The target is cold shock protein 2 from Planctomycetia: MSQGTIKKLTDKGFGFIQGERGDIFFHLSSCDDCQFDDLREGQLVEYTEGQGPKGPRAENVRLIEG

The starting binder is an antibody Fv: VH: QVQLVQSGAEVKKPGSSVKVSCKASGGTSKLDYVSWVRQAPGQGLEWMGWIWLEGGNLNYAQKFQGRVIITADESSNTAYMELNSLKSEDTAVYYCAKLYFFFFDKKKEYDDNDLDIWGQGTMVTVSS VL: DIVLTQTPLSLPVSLGDQASISCRSSQSLSRSNGNTYLHWYLQKPGQSPKLLIYKASNRASGVPDRFSGSGSGTDFTLKISRVEAEDLGVYFCSQTKKVKEITFGAGTKLELK

Predicted structure:
Amino acid sequence: MSQGTIKKLTDKGFGFIQGERGDIFFHLSSCDDCQFDDLREGQLVEYTEGQGPKGPRAENVRLIEG
Amino acid sequence: QVQLVQSGAEVKKPGSSVKVSCKASGGTSKLDYVSWVRQAPGQGLEWMGWIWLEGGNLNYAQKFQGRVIITADESSNTAYMELNSLKSEDTAVYYCAKLYFFFFDKKKEYDDNDLDIWGQGTMVTVSS
Amino acid sequence: DIVLTQTPLSLPVSLGDQASISCRSSQSLSRSNGNTYLHWYLQKPGQSPKLLIYKASNRASGVPDRFSGSGSGTDFTLKISRVEAEDLGVYFCSQTKKVKEITFGAGTKLELK
């Protein structure tokens, strides 16, 4: 599991997480325990790194409450 | 106004597969998510899954996971649904549709006619 | 999964009657933004479903004002103030609060007595 911060959320159902190695794309379909529209820029999340049809993307995205 | 035009009716044997196409035509609307919904004769509606055409992301209904394959060709504005290992209980009309998603709330409602678009349906009959 | 329970399953009417159809959800359909993601469709015989009401109470374009939706949370109602012949068919509620598992009610058939 990797950690990062929600950097950008779009009105098309996807966003970007700022991780240690740069920004990584995620789609609402990859959110495990959270609803996409409940996410806010700046929230801390954990995820697994995976591959999608257009390159690397975050999978199993979930909020870290801390 | 955008229309979703589906491929024609099919008659299939048990154990075979069917692939239904759904092409957006007309208008200038951006077709971003396409859902597949089926309806057995005299029965209700069952959502099967959706695909995001631009990115290829998809989600299958749990009931159909492992039997349905939803794909898209973004360049031709066409989505496809393939259902494998057909049984007689798969006899149904199969619809493609653009359904209302919550993240559409963040856009101005540019054309309420694009909030809900259904194809004409494709009858698939599975019989021995 | 969110289960939608419609009542009644069959609703016989005379033309000009008021009709009322219920949809009950196993979970709240509201999101933190204050919106409720419950929608109503009409399917006339031999046709695709057509959206009547979105987000509980908003009429879709071209839908007559004799149709009204109400409710929040888990209990929702579709009302038709004066039933016309073109209103006959099957009414479905649907939820898109969980876009990863969209569900429909079983339907309510509005039919002549």
């Amino acid at each position: 599991m990797s950690q990062g911060t929600i950097k950008k959320l779009t009105d098309k159902g996807f966003g970007f997480i700022q991780g240690e190695r740069g920004d990584i794309f995620f789609h609402l379909s990859s959110c495990d325990d959270c609803q996409f529209d409940d996410l806010r820029e700046g929230q801390l999340v954990e995820y697994t790194e995976g591959q999608g049809p257009k390159g690397p993307r975050a999978e199993n995205v979930r909020l870290i409450e801390g | 106004q955008v229309q979703l035009v589906q491929s024609g009716a099919e008659v299939k044997k048990p154990g075979s597969s069917v692939k239904v196409s759904c092409k957006a035509s007309g208008g200038t609307s951006k077709l971003d998510y396409v859902s597949w919904v089926r309806q057995a004769p005299g029965q209700g509606l069952e959502w099967m899954g959706w695909i995001w055409l631009e990115g290829g992301n998809l989600n299958y209904a749990q009931k159909f996971q492992g039997r349905v394959i939803i794909t898209a060709d973004e360049s031709s504005n066409t989505a496809y649904m393939e259902l494998n290992s057909l049984k007689s209980e798969d006899t149904a009309v199969y619809y493609c549709a653009k359904l209302y998603f919550f993240f559409f709330d963040k856009k101005k409602e540019y054309d309420d006619n694009d909030l809900d678009i259904w194809g004409q349906g494709t009858m698939v009959t599975v019989s021995s | 999964d969110i289960v939608l329970t419609q009542t009644p399953l069959s609703l016989p009417v005379s033309l000009g009657d008021q009709a009322s159809i219920s949809c009950r959800s196993s979970q709240s359909l509201s999101r933190s933004n204050g919106n409720t993601y419950l929608h109503w469709y009409l399917q006339k015989p031999g046709q695709s479903p057509k959206l009547l009401i979105y987000k509980a109470s908003n009429r879709a374009s071209g839908v007559p004002d004799r149709f009204s939706g109400s409710g929040s949370g888990t209990d929702f109602t579709l009302k038709i103030s004066r039933v016309e012949a073109e209103d006959l068919g099957v009414y479905f509620c649907s939820q898109t609060k969980k876009v990863k598992e969209i569900t429909f009610g079983a339907g309510t058939k509005l039919e002549l007595k």

The site has three main parts: a ring-rich patch of Phe14, Phe25 and His27, a stretch from Leu9 to Gly13, and a helical segment where Phe36 sits beside the acidic Asp37 and Asp38. VH covers the first two and shares the third with VL. Binder residues carry a VH or VL label here, and numbering runs sequentially along each chain. All structures and binding outcomes are computed predictions, not measurements.

## Trial 1: VH G55D and VL R31F

VH Gly55, in CDR-H2, only brushes target Pro53 and Arg57. VL Arg31, in CDR-L1, hydrogen-bonds to target Gln35 and forms a salt bridge with Asp37. Changing them to aspartate and phenylalanine is computed to be unfavorable.

The variant has no reliable modelled pose, so its contacts are unknown, and either change could be responsible.

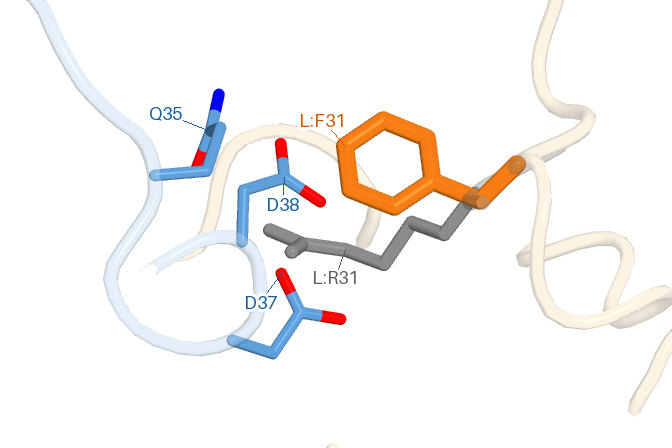
VL R31F laid onto the earlier pose, with the old side chain gray, the new one orange, and target Gln35, Asp37 and Asp38 blue. The close-ups each come from a single predicted structure, whose polar contacts are dashed; only those that persist from model to model count as bonds in the text.

## Trial 2: VH L58T and VL R31Y

VH Leu58, which grazes target Ser29, becomes threonine, while the salt-bridging VL Arg31 becomes tyrosine. The pair is computed to be neutral and is not kept.

The tyrosine still hydrogen-bonds to target Gln35 and rests against Asp37 and Asp38. Elsewhere, VH Asp32 gains a salt bridge to target Lys12, and VL Lys100 loses its packing against target Ser29. These gains and losses may cancel.

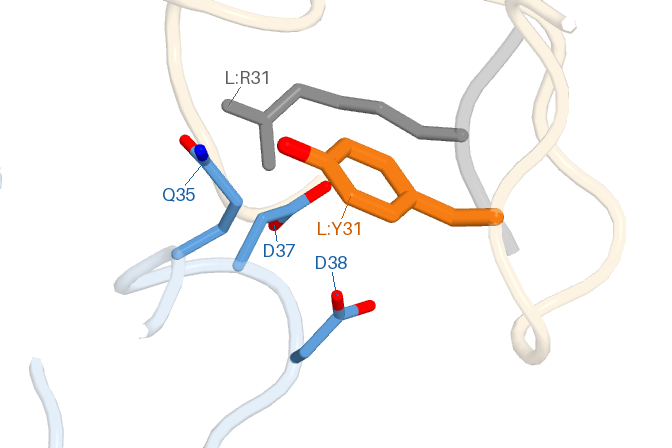
VL R31Y beside target Gln35, Asp37 and Asp38.

## Trial 3: VH W52T

VH Trp52 lies against target Phe14, Phe25 and His27. Threonine in its place is computed to be strongly unfavorable.

No dependable pose emerges. A small, polar side chain probably cannot cover three rings the way a broad indole does.

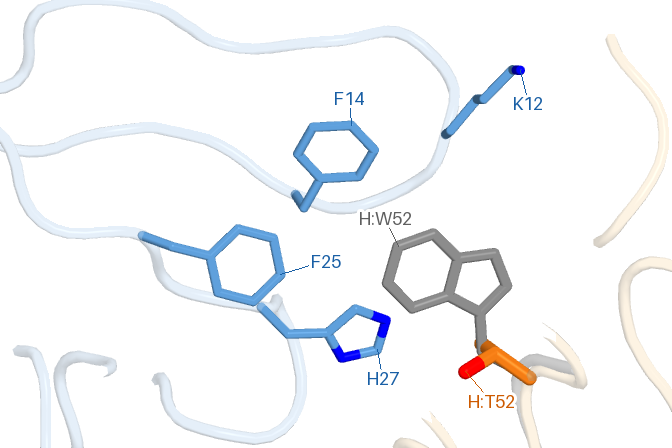
VH W52T laid onto the earlier pose, with target Lys12, Phe14, Phe25 and His27.

## Trial 4: VH Y33R and VL K97Y

VH Tyr33, in CDR-H1, leans on target His27 and hydrogen-bonds to both that residue and the Lys12 backbone. It becomes arginine, while VL Lys97, in faint contact with target Gln35 from CDR-L3, becomes tyrosine. The computed result is unfavorable.

The new contacts are uncertain. Arginine can donate hydrogen bonds, but it may lack the shape to replace the tyrosine ring.

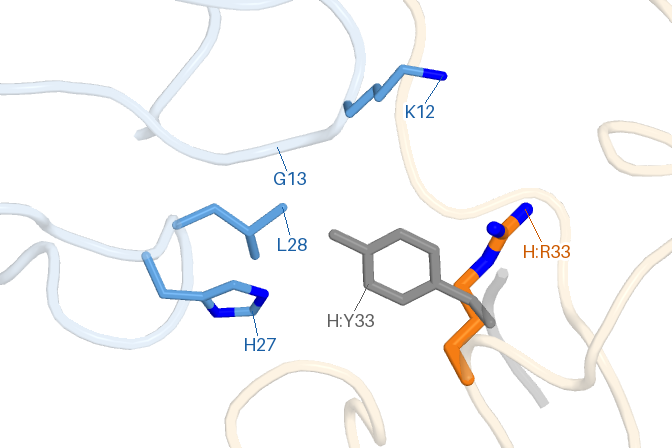
VH Y33R near target Lys12, Gly13, His27 and Leu28.

## Trial 5: VH G55D

VH Gly55, at the margin of target Pro53 and Arg57, now becomes aspartate on its own. This is computed to be strongly unfavorable.

Despite the nearby positive charge, the acid yields no trustworthy pose. The loop may need glycine's small size or backbone freedom. This change could account for the loss in trial 1, though why that pair fares less badly is unclear.

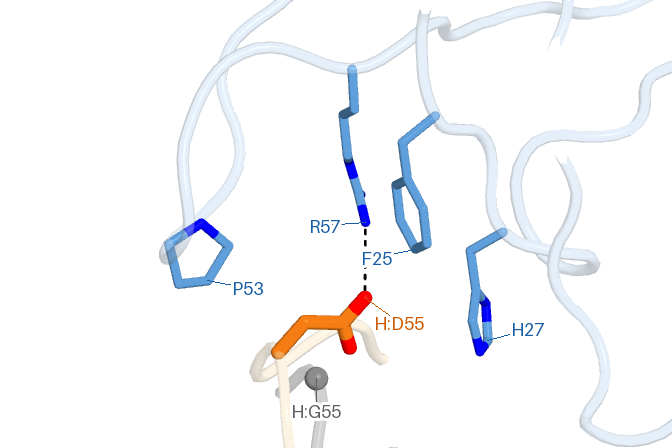
VH G55D with target Phe25, His27, Pro53 and Arg57.

## Trial 6: VL R31K

Lysine keeps the charge of VL Arg31, which engages target Gln35 and Asp37. The swap is computed to be neutral, so the start remains the best design so far.

The lysine only skims target Gln35. VH Phe102 also loses contact with target Phe36 and Asp37, and VH Phe103 with target Lys12. The contacts don't explain why this costs so little, but the arginine's salt bridge appears dispensable.

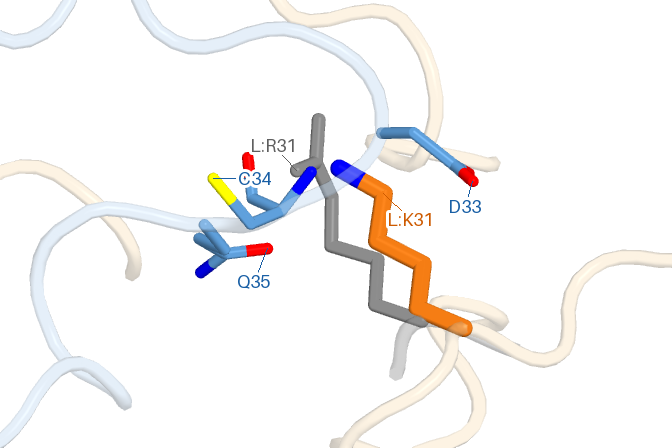
VL R31K near target Asp33, Cys34 and Gln35, with the old binder laid onto the new pose.

## Trial 7: VH Y33I and VL K97R

Isoleucine replaces VH Tyr33 at target Lys12 and His27, and arginine replaces VL Lys97 near target Gln35. Together they are computed to be strongly unfavorable.

The complex cannot be modelled with confidence. Isoleucine's side chain makes no hydrogen bonds, so it is a likelier cause than the conservative VL change.

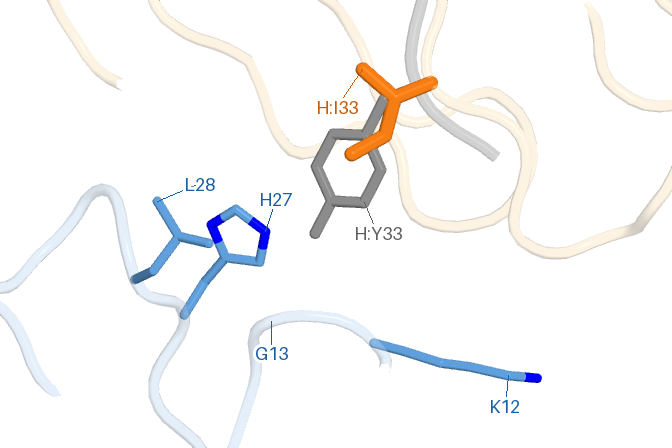
VH Y33I laid onto the earlier pose, with target Lys12, Gly13, His27 and Leu28.

## Trial 8: VH Y33S and VL R31K

VH Tyr33, the partner of target Lys12 and His27, becomes serine. VL Arg31, paired with target Asp37, again becomes lysine. This combination is computed to be unfavorable.

There is no reliable pose, but VL R31K alone is neutral, which points to the serine. Its hydroxyl probably cannot reach as far as tyrosine's, and it has no ring to rest on target His27.

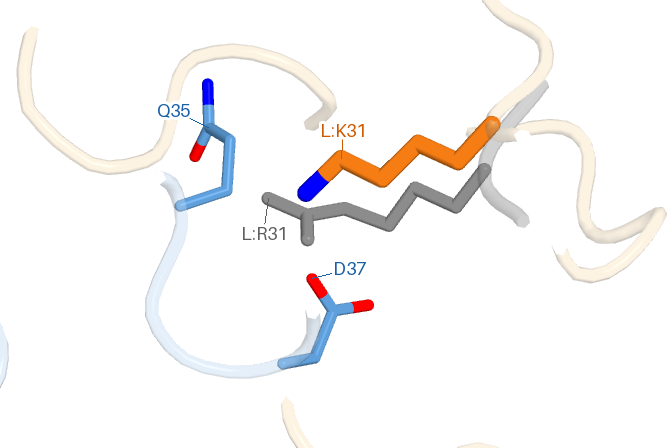
VL R31K laid onto the earlier pose, beside target Gln35 and Asp37.

## Trial 9: VH L58V and VL Y37F

VH Leu58, lightly touching target Ser29, shrinks to valine. VL Tyr37, a CDR-L1 residue with no consistent target contact, becomes phenylalanine. The pair is computed to be favorable, and both changes enter the best design so far.

The valine still only grazes target Ser29, the phenylalanine finds no steady partner, and VH Phe102 loses its contact with target Phe36. These contacts don't explain the gain, and this trial cannot assign it to either change.

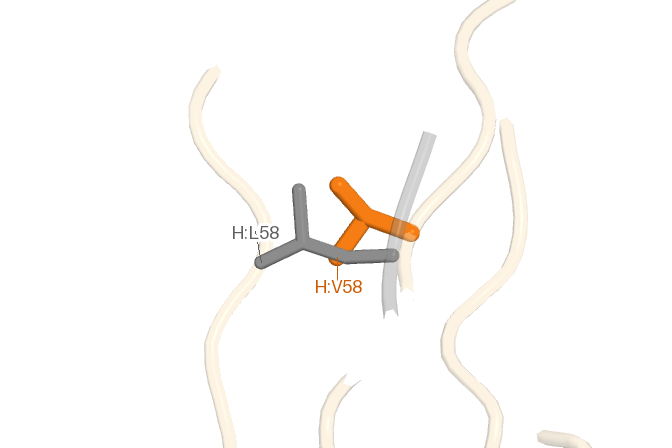
VH L58V, with no target residue close enough to be drawn.

## Trial 10: VH E54V

VH Glu54 hydrogen-bonds to target Lys54 through its backbone. Valine here is computed to make little difference and is not carried forward.

The backbone bond survives, which may be why the position tolerates such a different side chain. VH Asp32 gains a salt bridge to target Lys12, again with no net predicted benefit.

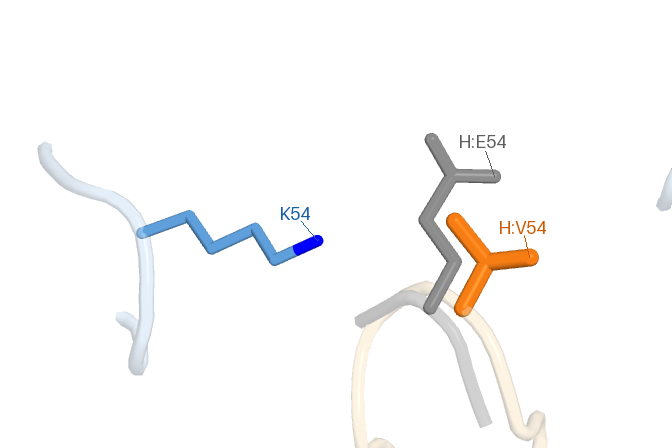
VH E54V next to target Lys54.

## Trial 11: VH Y33E and VH N57S

Both old residues press against target His27. VH Tyr33 also hydrogen-bonds to it and to target Lys12, while VH Asn57 bonds to target Ser29 and Arg57. Substituting glutamate and serine is computed to be strongly unfavorable.

No clear pose results. Disturbing two neighbours of target His27 at once plausibly breaks up the polar network around it, though their shares cannot be separated.

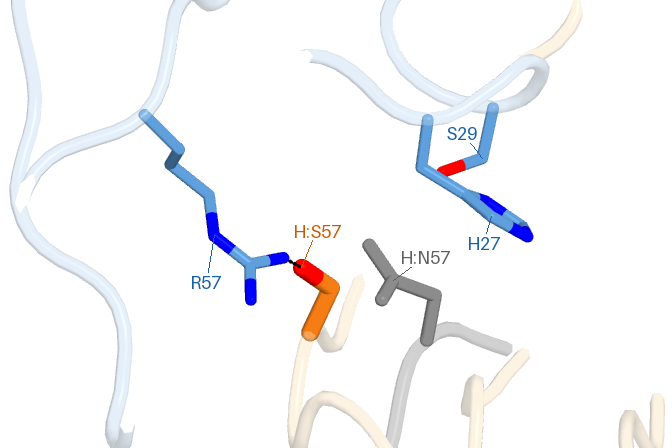
VH N57S with target His27, Ser29 and Arg57.

## Trial 12: VH F104L and VH K107Q

In CDR-H3 of the best design so far, VH Phe104 lies along target Leu9, Thr10 and Asp11, and VH Lys107 also meets that aspartate. Changing them to leucine and glutamine is computed to be neutral, and the pair is not kept.

Leucine retains all three contacts, whereas glutamine makes no lasting one. VL Arg31 adds a contact with target Asp38. A smaller hydrophobic side chain seems able to stand in for the ring.

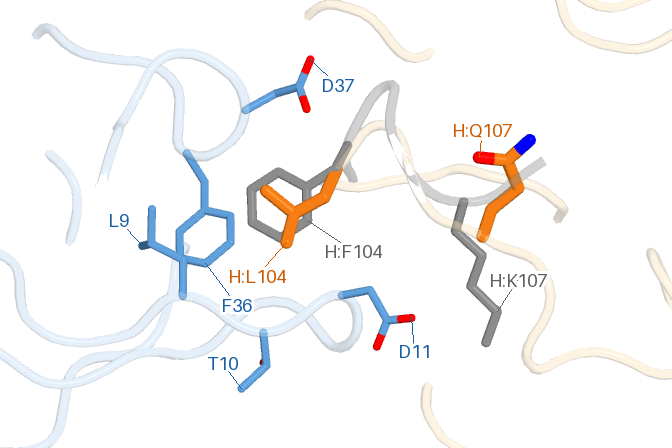
VH F104L and VH K107Q with target Leu9, Thr10, Asp11, Phe36 and Asp37.

## Trial 13: VH Y33T and VH K107Y

Threonine replaces VH Tyr33 at target Lys12 and His27, and tyrosine replaces VH Lys107 at target Asp11. The computed effect is strongly unfavorable.

The pose is too uncertain to read. All five replacements of VH Tyr33 fare poorly, each alongside a different second change. None isolates it, but the pattern suggests that its ring and hydroxyl are hard to replace.

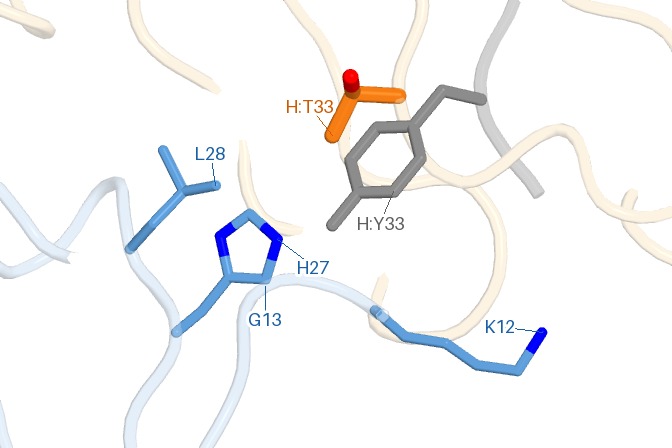
VH Y33T near target Lys12, Gly13, His27 and Leu28.

## Trial 14: VH F104D

VH Phe104 trades its ring, which covers target Leu9, Thr10 and Asp11, for a short acid. The trade is computed to be strongly unfavorable.

No convincing pose is found. Aspartate likely gives up nonpolar contact while bringing negative charge close to target Asp11 and Asp37.

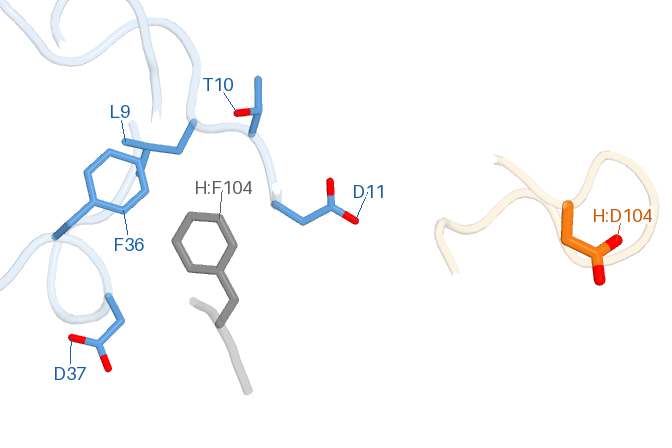
VH F104D laid onto the earlier pose, with target Leu9, Thr10, Asp11, Phe36 and Asp37.

## Trial 15: VH F104L

The same VH Phe104, against target Leu9 to Asp11, becomes leucine with VH Lys107 left in place. This is computed to be favorable and gives the new best design so far.

Leucine contacts only target Asp11 here, and VH Glu54 loses its backbone bond to target Lys54, so the contacts don't account for the improvement. Comparison with trial 12 suggests that VH K107Q offsets the leucine's benefit there.

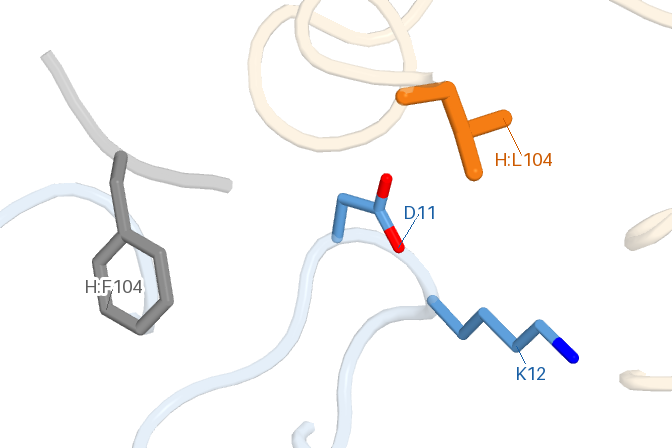
VH F104L near target Asp11 and Lys12, with the old binder laid onto the new pose.

## Trial 16: VL F37Y and VL K97Y

VL Phe37, now just brushing target Asp37, returns to tyrosine. VL Lys97, at the fringe of target Gln35, also becomes tyrosine. The two are computed to be favorable, and both are kept.

VL Tyr37 rests against target Asp37 and hydrogen-bonds to it, while VL Tyr97 stays marginal. VH Leu104 gains contact with target Phe36. The new hydrogen bond is a plausible contributor, but the same tyrosine lacks it in the starting design, and neither change is tested alone.

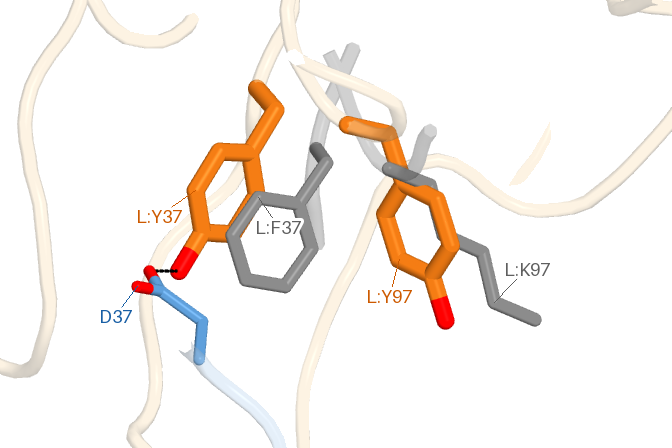
VL F37Y and VL K97Y with target Asp37.

## The best design and what the target wants

The overall best design is the one from trial 16: VH: QVQLVQSGAEVKKPGSSVKVSCKASGGTSKLDYVSWVRQAPGQGLEWMGWIWLEGGNVNYAQKFQGRVIITADESSNTAYMELNSLKSEDTAVYYCAKLYFFFLDKKKEYDDNDLDIWGQGTMVTVSS VL: DIVLTQTPLSLPVSLGDQASISCRSSQSLSRSNGNTYLHWYLQKPGQSPKLLIYKASNRASGVPDRFSGSGSGTDFTLKISRVEAEDLGVYFCSQTYKVKEITFGAGTKLELK

It differs from the start by VH L58V, VH F104L and VL K97Y. Its binding is computed to be far more favorable, and its interface is modelled with confidence.

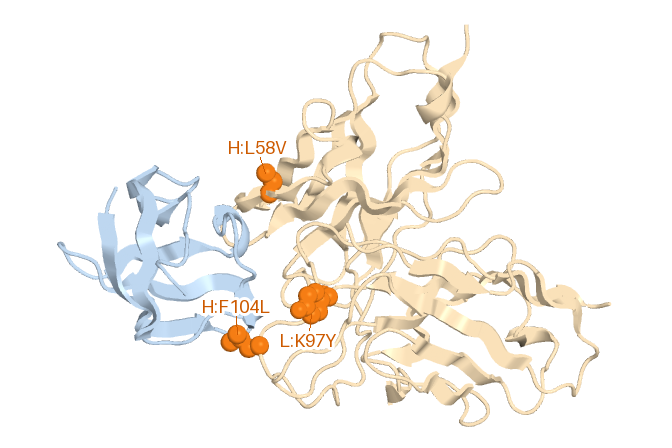
The whole final complex, with the target pale blue, the binder pale orange and the side chains that differ from the start as orange spheres.

The predictions favor an aromatic core around target His27. VH Trp52 covers the target's rings, VH Trp50 spans target His27 to Ser29, and VH Tyr33 and VH Asn57 supply hydrogen bonds. Nearby, VL Lys100 bonds to the backbone of target Ser29 and Cys31.

In CDR-H3 they favor hydrophobic side chains. VH Phe103 reaches target Asp11 to Gly13, Leu28 and Phe36, and leucine is the best residue tried at VH 104. The target's acidic edge is met by hydrogen-bond donors, with VL Tyr37 at Asp37 and VL Arg31 at Asp38, although lysine or tyrosine at VL 31 appears tolerated in the starting design.

The changes to avoid, on these predictions, are shrinking VH Trp52, putting aspartate at VH 55 or VH 104 and, very probably, replacing VH Tyr33. There appears to be more freedom where contact is light or made through the backbone, as at VH 54, VH 58 and VL 97, but VH Gly55 shows that even a residue with little contact can matter.